# Mutating a nanobody against a DUF7079 family protein

The target is a DUF7079 family protein from an unclassified Thiomonas, possibly one domain of it.

Target sequence: MRIQDLGNSMTPDDREFIWTQLADFFTTADVAAYADFPRLAEFPLRDLREIFFGEVAIVCGHNLLGTTPSLSEGFDPDWVKREARRVIARRARGVRGRAAYLASRLVYRCLCGGVWREVEAALARLPRRSAP

Starting nanobody, numbered sequentially along the chain: QVQLVESGGGLVQAGGSLRLSCAASGATVDDLLITWFRQAPGKEREFVAAVILLIDFETYLPSVKGRFTISRDNAKNTVYLQMSSLKPEDTAVYYCGGIPLDAGLRERLKRYWGQGTQVTVSS

Modelled complex:
């Protein structure tokens, strides 16, 4: 836990929510219209960006490589969660695992920046909220 | 505005080789995700290869891996698909498409496709 984390802890359930919401930005689903989409804005944008590029883009970015994007409802959320956990496990599995992770991260960082801008734009369109 | 033009198709005997060209204008090839697709009559369009030249990333359809390779000519702003050991099942119209690397999903739907170039492999 770093100093920047002190006032802003993230639960495992929060991370799974973030994974599944961000994954669907890689499809034609209207994520901004989801009833629970405004919850995403409760997290710092910096944390969302790190999870997006470090975990979700690696799982879902293949959808951008030139195959037809899904025109249906988002990804299977259980599949997204399993694959994101595999990414995290691989990055922790020692030198070879971390090297493979960093190589994939570079590819999808290059490919997925435009999708991240769509996430930012969708969040910016939310009405301001005050948490109680 | 980004445009892509394919060329280099033709008739070749099985086992032969062809080199397809994908010439870009309106953007440098380094700024694009470039993909090759093919479509045989009566079949859906099939992914063949993708490249991100900026970081030397390439991926290929498994059935063409090892037979097809990608190269570039920066002076001509052109990407090539070198096809070797061609088989009759490689017969198709080949298309290249490109989108800017920073494109979002909606911009990806505007990917430009050329008219395609016919590749015919006789047995």

All structures and binding outcomes here come from computer prediction, and none has been measured experimentally.

## Round 1

Tyrosine goes in place of the nanobody's Ile52, a CDR2 residue that packs against the target's Leu111. Predicted affinity is far lower than for the starting design, which remains the running best. The variant has no reliable bound position, perhaps because the long aromatic side chain does not fit beside the target's helix.

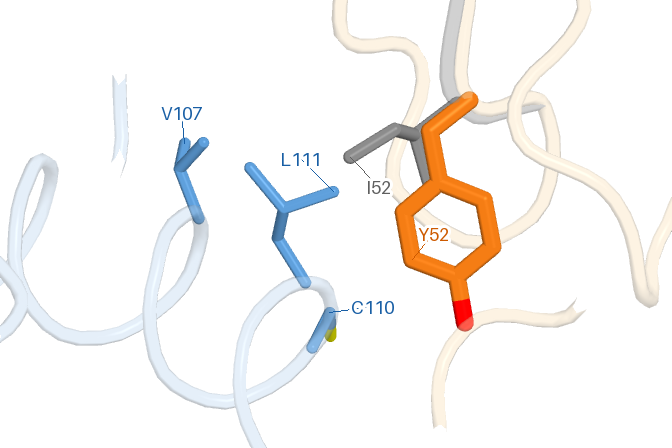
Tyr52 (orange) in place of Ile52 (gray), overlaid on the earlier pose near target Val107, Cys110 and Leu111 (blue). In every panel, a dashed line is a polar contact in that particular model; the text follows the consensus of the predictions, so the two can differ.

## Round 2

Valine in place of Ala50 is paired with isoleucine in place of Phe57, both in CDR2. Ala50 grazes the target's Leu65, and Phe57 rests on its Val107. The pair gives much lower predicted affinity and is dropped. No convincing complex forms; crowding at 50 or loss of the flat ring at 57 could be responsible.

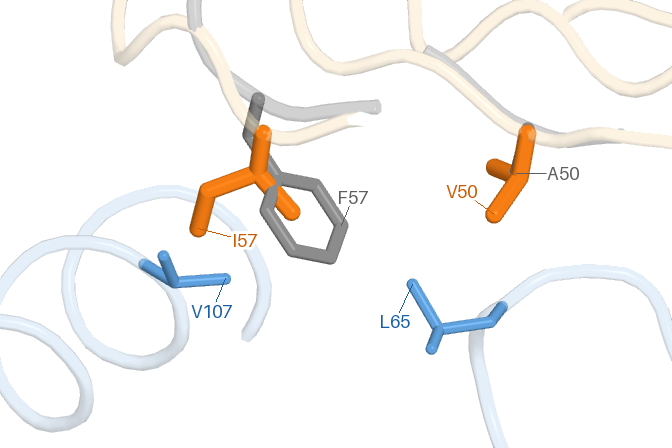
Val50 and Ile57, overlaid on the earlier pose near target Leu65 and Val107.

## Round 3

CDR1 receives glutamate in place of Leu33 and arginine in place of Thr35. Leu33 packs against the target's Leu65 and Leu111, while Thr35 only brushes Leu65. Predicted affinity falls sharply, and neither mutation is kept. The binding mode becomes uncertain, plausibly because burying charged groups against leucines strips away their water without offering a partner.

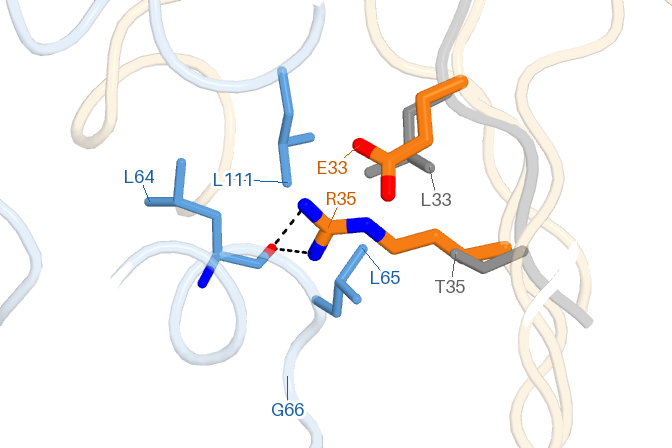
Glu33 and Arg35 with target Leu64, Leu65, Gly66 and Leu111.

## Round 4

This round puts isoleucine in place of Ala50, at the edge of the target's Leu65, and arginine in place of Ile52, against its Leu111. The running best stands, since predicted affinity is far lower. No dependable pose emerges. Both side chains grow and one gains a charge, so either could disturb this hydrophobic patch.

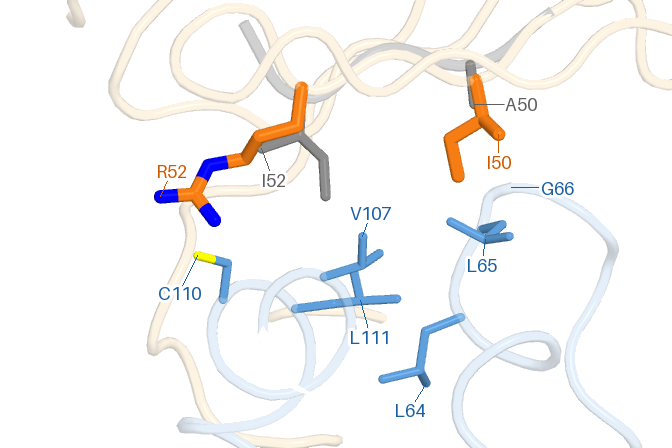
Ile50 and Arg52, overlaid on the earlier pose near target Leu65, Val107 and Leu111.

## Round 5

In CDR3, tyrosine goes in place of Asp102, which lightly touches the target's Gly114. The mutation brings much lower predicted affinity and is discarded. The nanobody can no longer be placed with confidence, suggesting that a ring is too bulky so near the target's backbone.

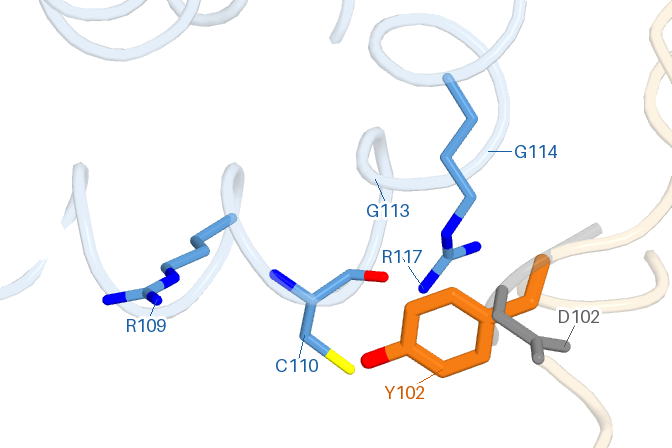
Tyr102 with target Cys110, Gly113, Gly114 and Arg117.

## Round 6

Glycine in place of Ala50 accompanies isoleucine in place of CDR3's Arg108. The alanine skims the target's Leu65, and the arginine lies against its Leu64. Predicted affinity is essentially unchanged, so the running best stays. Gly50 makes no lasting contact, while Ile108 still packs on Leu64. That contact apparently needs hydrocarbon more than positive charge.

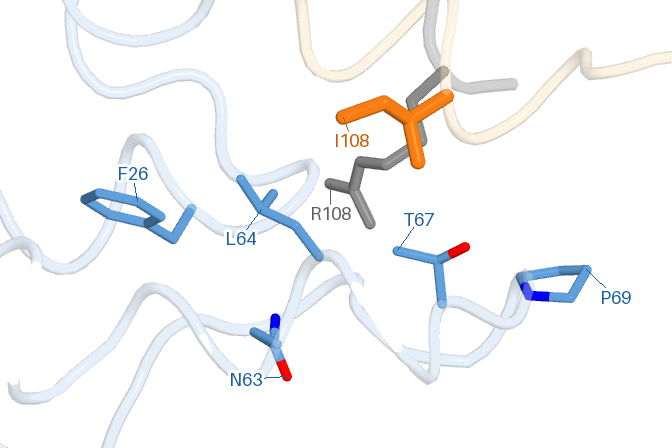
Ile108 with target Phe26, Leu64, Thr67 and Pro69.

## Round 7

Here glycine goes in place of Leu33, which spans the target's Leu65 and Leu111, and isoleucine in place of Ala50, which just reaches Leu65. A steep drop in predicted affinity rules out the pair. No trustworthy pose remains. Glycine removes a packing side chain, but enlarging position 50 is also suspect, having accompanied large losses in rounds 2 and 4.

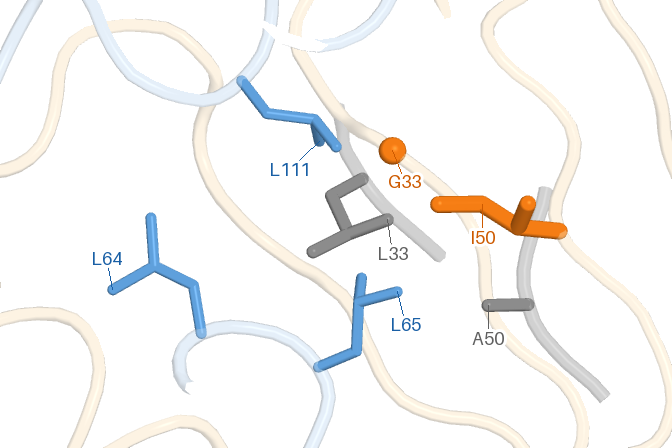
Gly33 and Ile50 with target Leu64, Leu65 and Leu111.

## Round 8

Isoleucine goes in place of both Val29 in CDR1 and Leu105 in CDR3. Val29 has no regular target contact; Leu105 packs on the target's Thr27 and hydrogen bonds through its own backbone to Glu118. Predicted affinity is higher, and this variant becomes the running best.

Ile105 keeps the hydrogen bond and now packs against the target's Phe26 and Glu118, while Ile29 stays out of contact. Phenylalanine is a more hydrophobic partner than threonine, which may explain the gain, though an indirect effect of Ile29 cannot be excluded.

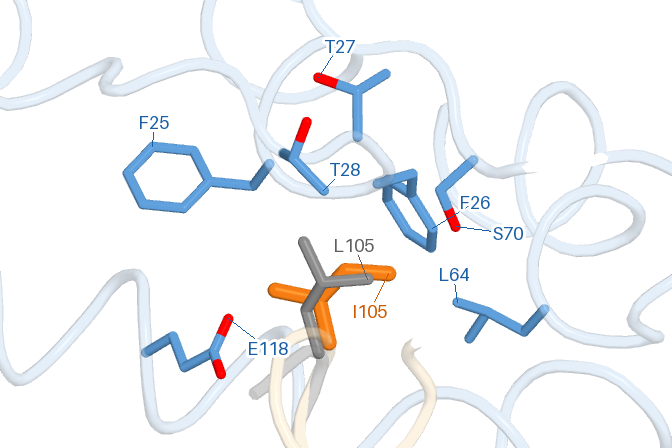
Ile105 with target Phe26, Thr27 and Glu118.

## Round 9

Asparagine in place of Asp102 comes with leucine in place of Arg108. In the running best, Asp102 hydrogen bonds through its backbone to the target's Arg117. Arg108 packs on the target's Leu64 and Leu111 and bonds to the latter's backbone. With higher predicted affinity, the variant takes over as the running best.

Asn102 keeps the Arg117 bond, adds side-chain bonds to the backbone of the target's Cys110 and Gly113, and pairs backbone to backbone with Leu111. Leu108 retains only the Leu64 contact. Elsewhere, the nanobody's Ile105 reaches target Val115, and its Arg111 bonds to the backbone of Leu64. Unlike aspartate, asparagine can donate side-chain hydrogen bonds to carbonyls, a likely advantage here, although neither mutation is tested alone.

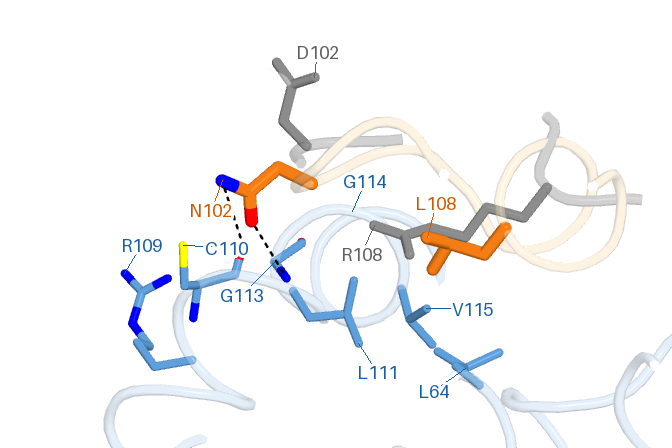
Asn102 and Leu108 with target Leu64, Cys110, Leu111 and Gly113.

## Round 10

Isoleucine goes in place of Leu54 in CDR2, and phenylalanine in place of Leu101 in CDR3. Leu54 grazes the target's Cys110, and Leu101 packs against it. Predicted affinity is much lower, and both mutations are set aside.

Phe101 still meets Cys110, but Ile54 does not, and the nanobody's Ile55 loses it too. Asn102 trades its side-chain bond to Cys110 for a backbone one and loses its bond to target Leu111. The larger ring may be displacing its neighbors.

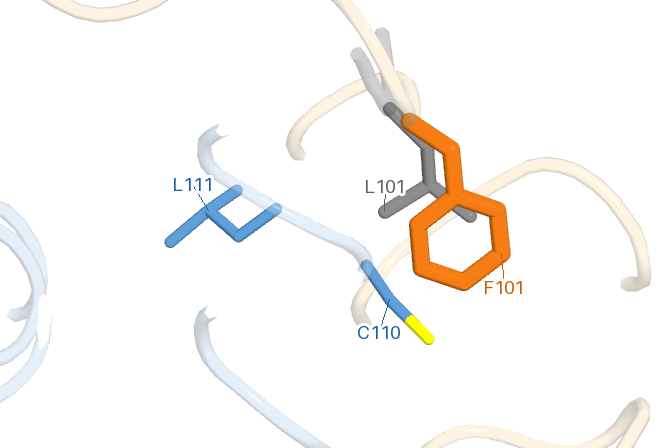
Phe101 with target Cys110 and Leu111.

## Round 11

Methionine in place of Leu33, which sits on the target's Leu65 and Leu111, is combined with valine in place of Leu54, on the fringe of its Cys110. There is little change in predicted affinity, and the running best is retained.

Met33 covers the same leucines, as befits a flexible hydrophobic substitute, while Val54 falls out of contact. The nanobody's Ile55 loses target Val107, and Asn102 rearranges its bonds and gains contacts with target Gly113 and Gly114. These shifts may offset one another.

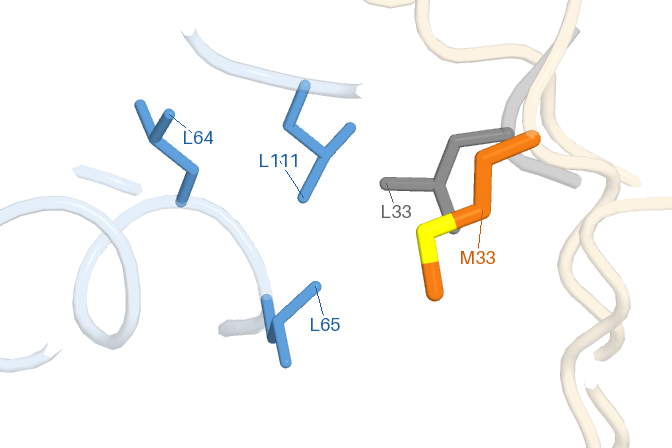
Met33 with target Leu64, Leu65 and Leu111.

## Round 12

Glutamate goes in place of the nanobody's Arg111, a CDR3 residue that hydrogen bonds to the backbone of the target's Leu64. The charge reversal makes predicted affinity far lower and is rejected. No confident docking survives. Arginine can donate a hydrogen bond to a carbonyl oxygen, whereas glutamate cannot and would probably be repelled.

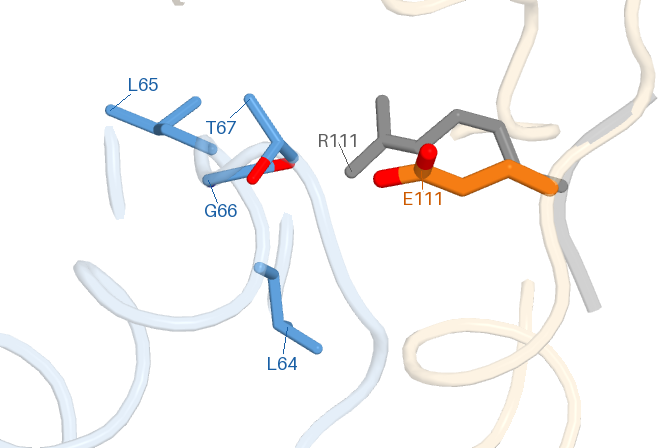
Glu111, overlaid on the earlier pose near target Leu64, Leu65, Gly66 and Thr67.

## Round 13

This variant has glutamate in place of Asn102 and histidine in place of Ala103. Asn102 bonds to the target's Cys110, Leu111, Gly113 and Arg117, while Ala103 brushes its Gly114 and Val115. Predicted affinity drops a long way, leaving the running best as it is.

The pose shifts, Glu102 keeps only the backbone bond to Arg117, and His103 scarcely reaches the target. The nanobody's Ile55 and Ile105 lose target Leu106 and Val115, respectively. Losing the amide donor is a plausible cause, though histidine may contribute.

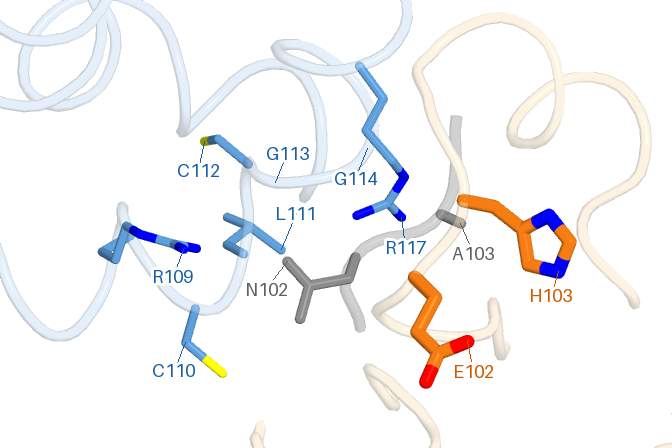
Glu102 and His103 with target Cys110, Gly113, Gly114 and Arg117.

## Round 14

Methionine goes in place of Ile52, now only lightly touching the target's Val107 and Cys110, and proline in place of CDR3's Leu109, which packs on its Thr27 and Ser70. Much lower predicted affinity means neither is carried forward. The complex has no well-defined arrangement. Proline could distort CDR3, but position 52 may also depend on isoleucine's compact, branched shape.

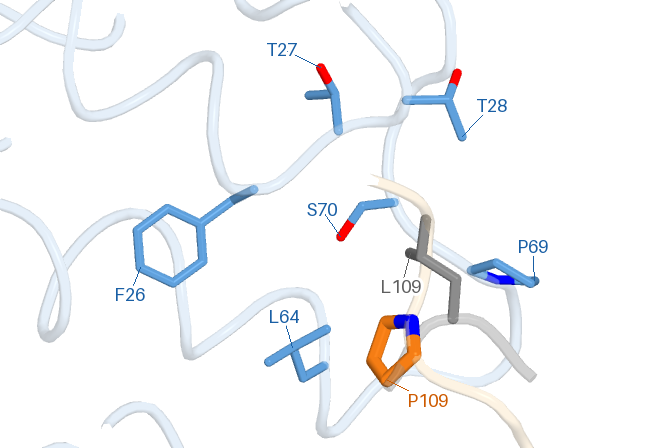
Pro109, overlaid on the earlier pose near target Thr27, Pro69 and Ser70.

## Round 15

Tryptophan in place of Leu33 joins isoleucine in place of Leu54. As before, Leu33 packs on the target's Leu65 and Leu111, and Leu54 skims its Cys110. Predicted affinity holds about level, so the running best is unchanged.

Trp33 keeps both leucines and adds target Val107, which the nanobody's Ile52 now packs against too. Asn102 switches from a side-chain to a backbone bond with Cys110, and Ile54 makes no steady contact. Position 33 seems to have spare room, with no evident reward for filling it. The tolerance of Ile54 here also points toward Phe101 as the problem in round 10.

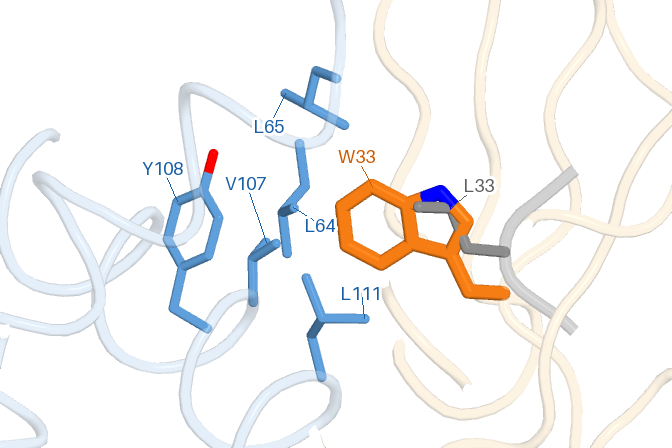
Trp33 with target Leu65, Val107 and Leu111.

## Round 16

Arginine goes in place of Pro100, a CDR3 residue with no consistent target contact. Predicted affinity is higher, making this the running best.

Arg100 does not engage the target either, but its neighbors adjust. Leu101 now packs on target Leu111, while Asn102 packs on Gly113 and bonds to Cys110 through its backbone instead of its side chain. The benefit appears indirect: removing proline's constraint may let the loop settle more closely.

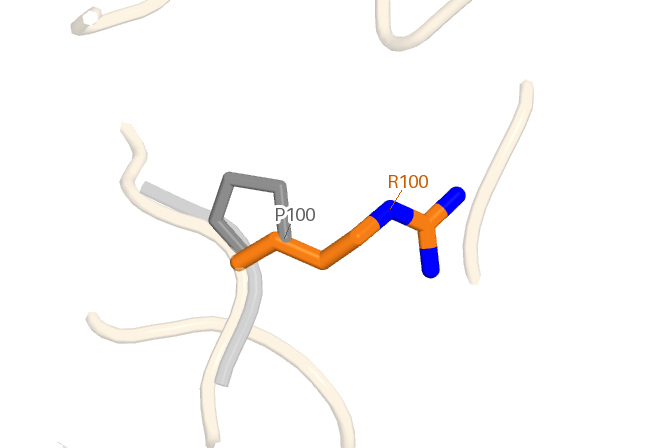
Arg100 in place of Pro100, with no target residue near enough to show.

## Round 17

In CDR2, phenylalanine goes in place of Leu53, which makes no persistent contact with the target. Predicted affinity stays about the same, and the mutation is not adopted. Phe53 also stays clear of the target, which probably explains why the ring matters so little.

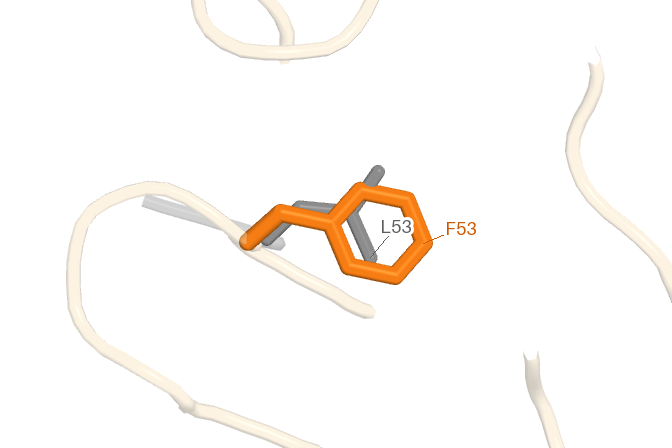
Phe53 in place of Leu53, with no target residue within drawing range.

## The final design

The best design overall comes from round 16 and carries Ile29, Arg100, Asn102, Ile105 and Leu108. Its predicted affinity is far higher than that of the starting nanobody, and its interface is modelled with confidence.

Final sequence: QVQLVESGGGLVQAGGSLRLSCAASGATIDDLLITWFRQAPGKEREFVAAVILLIDFETYLPSVKGRFTISRDNAKNTVYLQMSSLKPEDTAVYYCGGIRLNAGIRELLKRYWGQGTQVTVSS

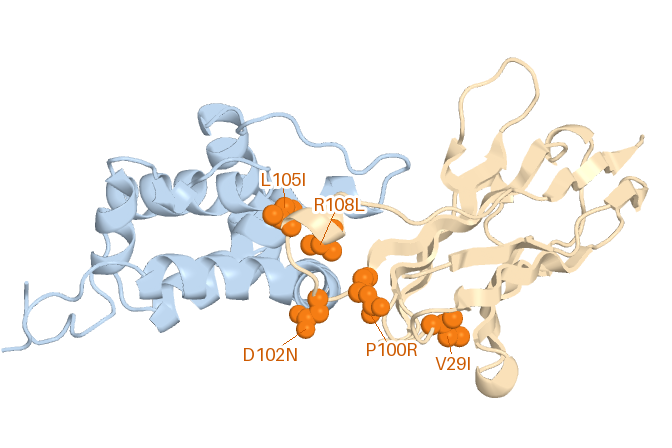
The final complex, with the target pale blue, the nanobody pale orange and the mutated side chains as orange spheres.

## What this target wants

The predictions favor hydrophobic cover for the target's helices and nearby loops. The nanobody's Ile55 lies on target Leu106, Val107 and Cys110, with Phe57 also on Val107 and framework Phe37 on Gly66 and Thr67. Position 33, facing target Leu65, accepts leucine, methionine or tryptophan. In CDR3, aliphatic side chains do the packing: Ile99 and Leu108 on target Leu64, Leu101 and Leu108 on Leu111, Ile105 on Phe26 and Val115, and Leu109 on Leu71.

They also favor hydrogen bond donors facing the target's backbone: Asn102 along the stretch from Cys110 to Gly114, and the nanobody's Arg111 at Leu64 and Gly66. The backbones of Asn102 and Ile105 bond to target Arg117 and Glu118, respectively, and the loop fares better with arginine than proline at 100.

The clearest changes to avoid, each tested alone, are tyrosine at nanobody position 52 or 102 and glutamate at 111. Paired mutations add less certain warnings against enlarging 50, placing charges at 33, 35 or 52, and using glycine at 33, isoleucine at 57, phenylalanine at 101, glutamate at 102 or proline at 109.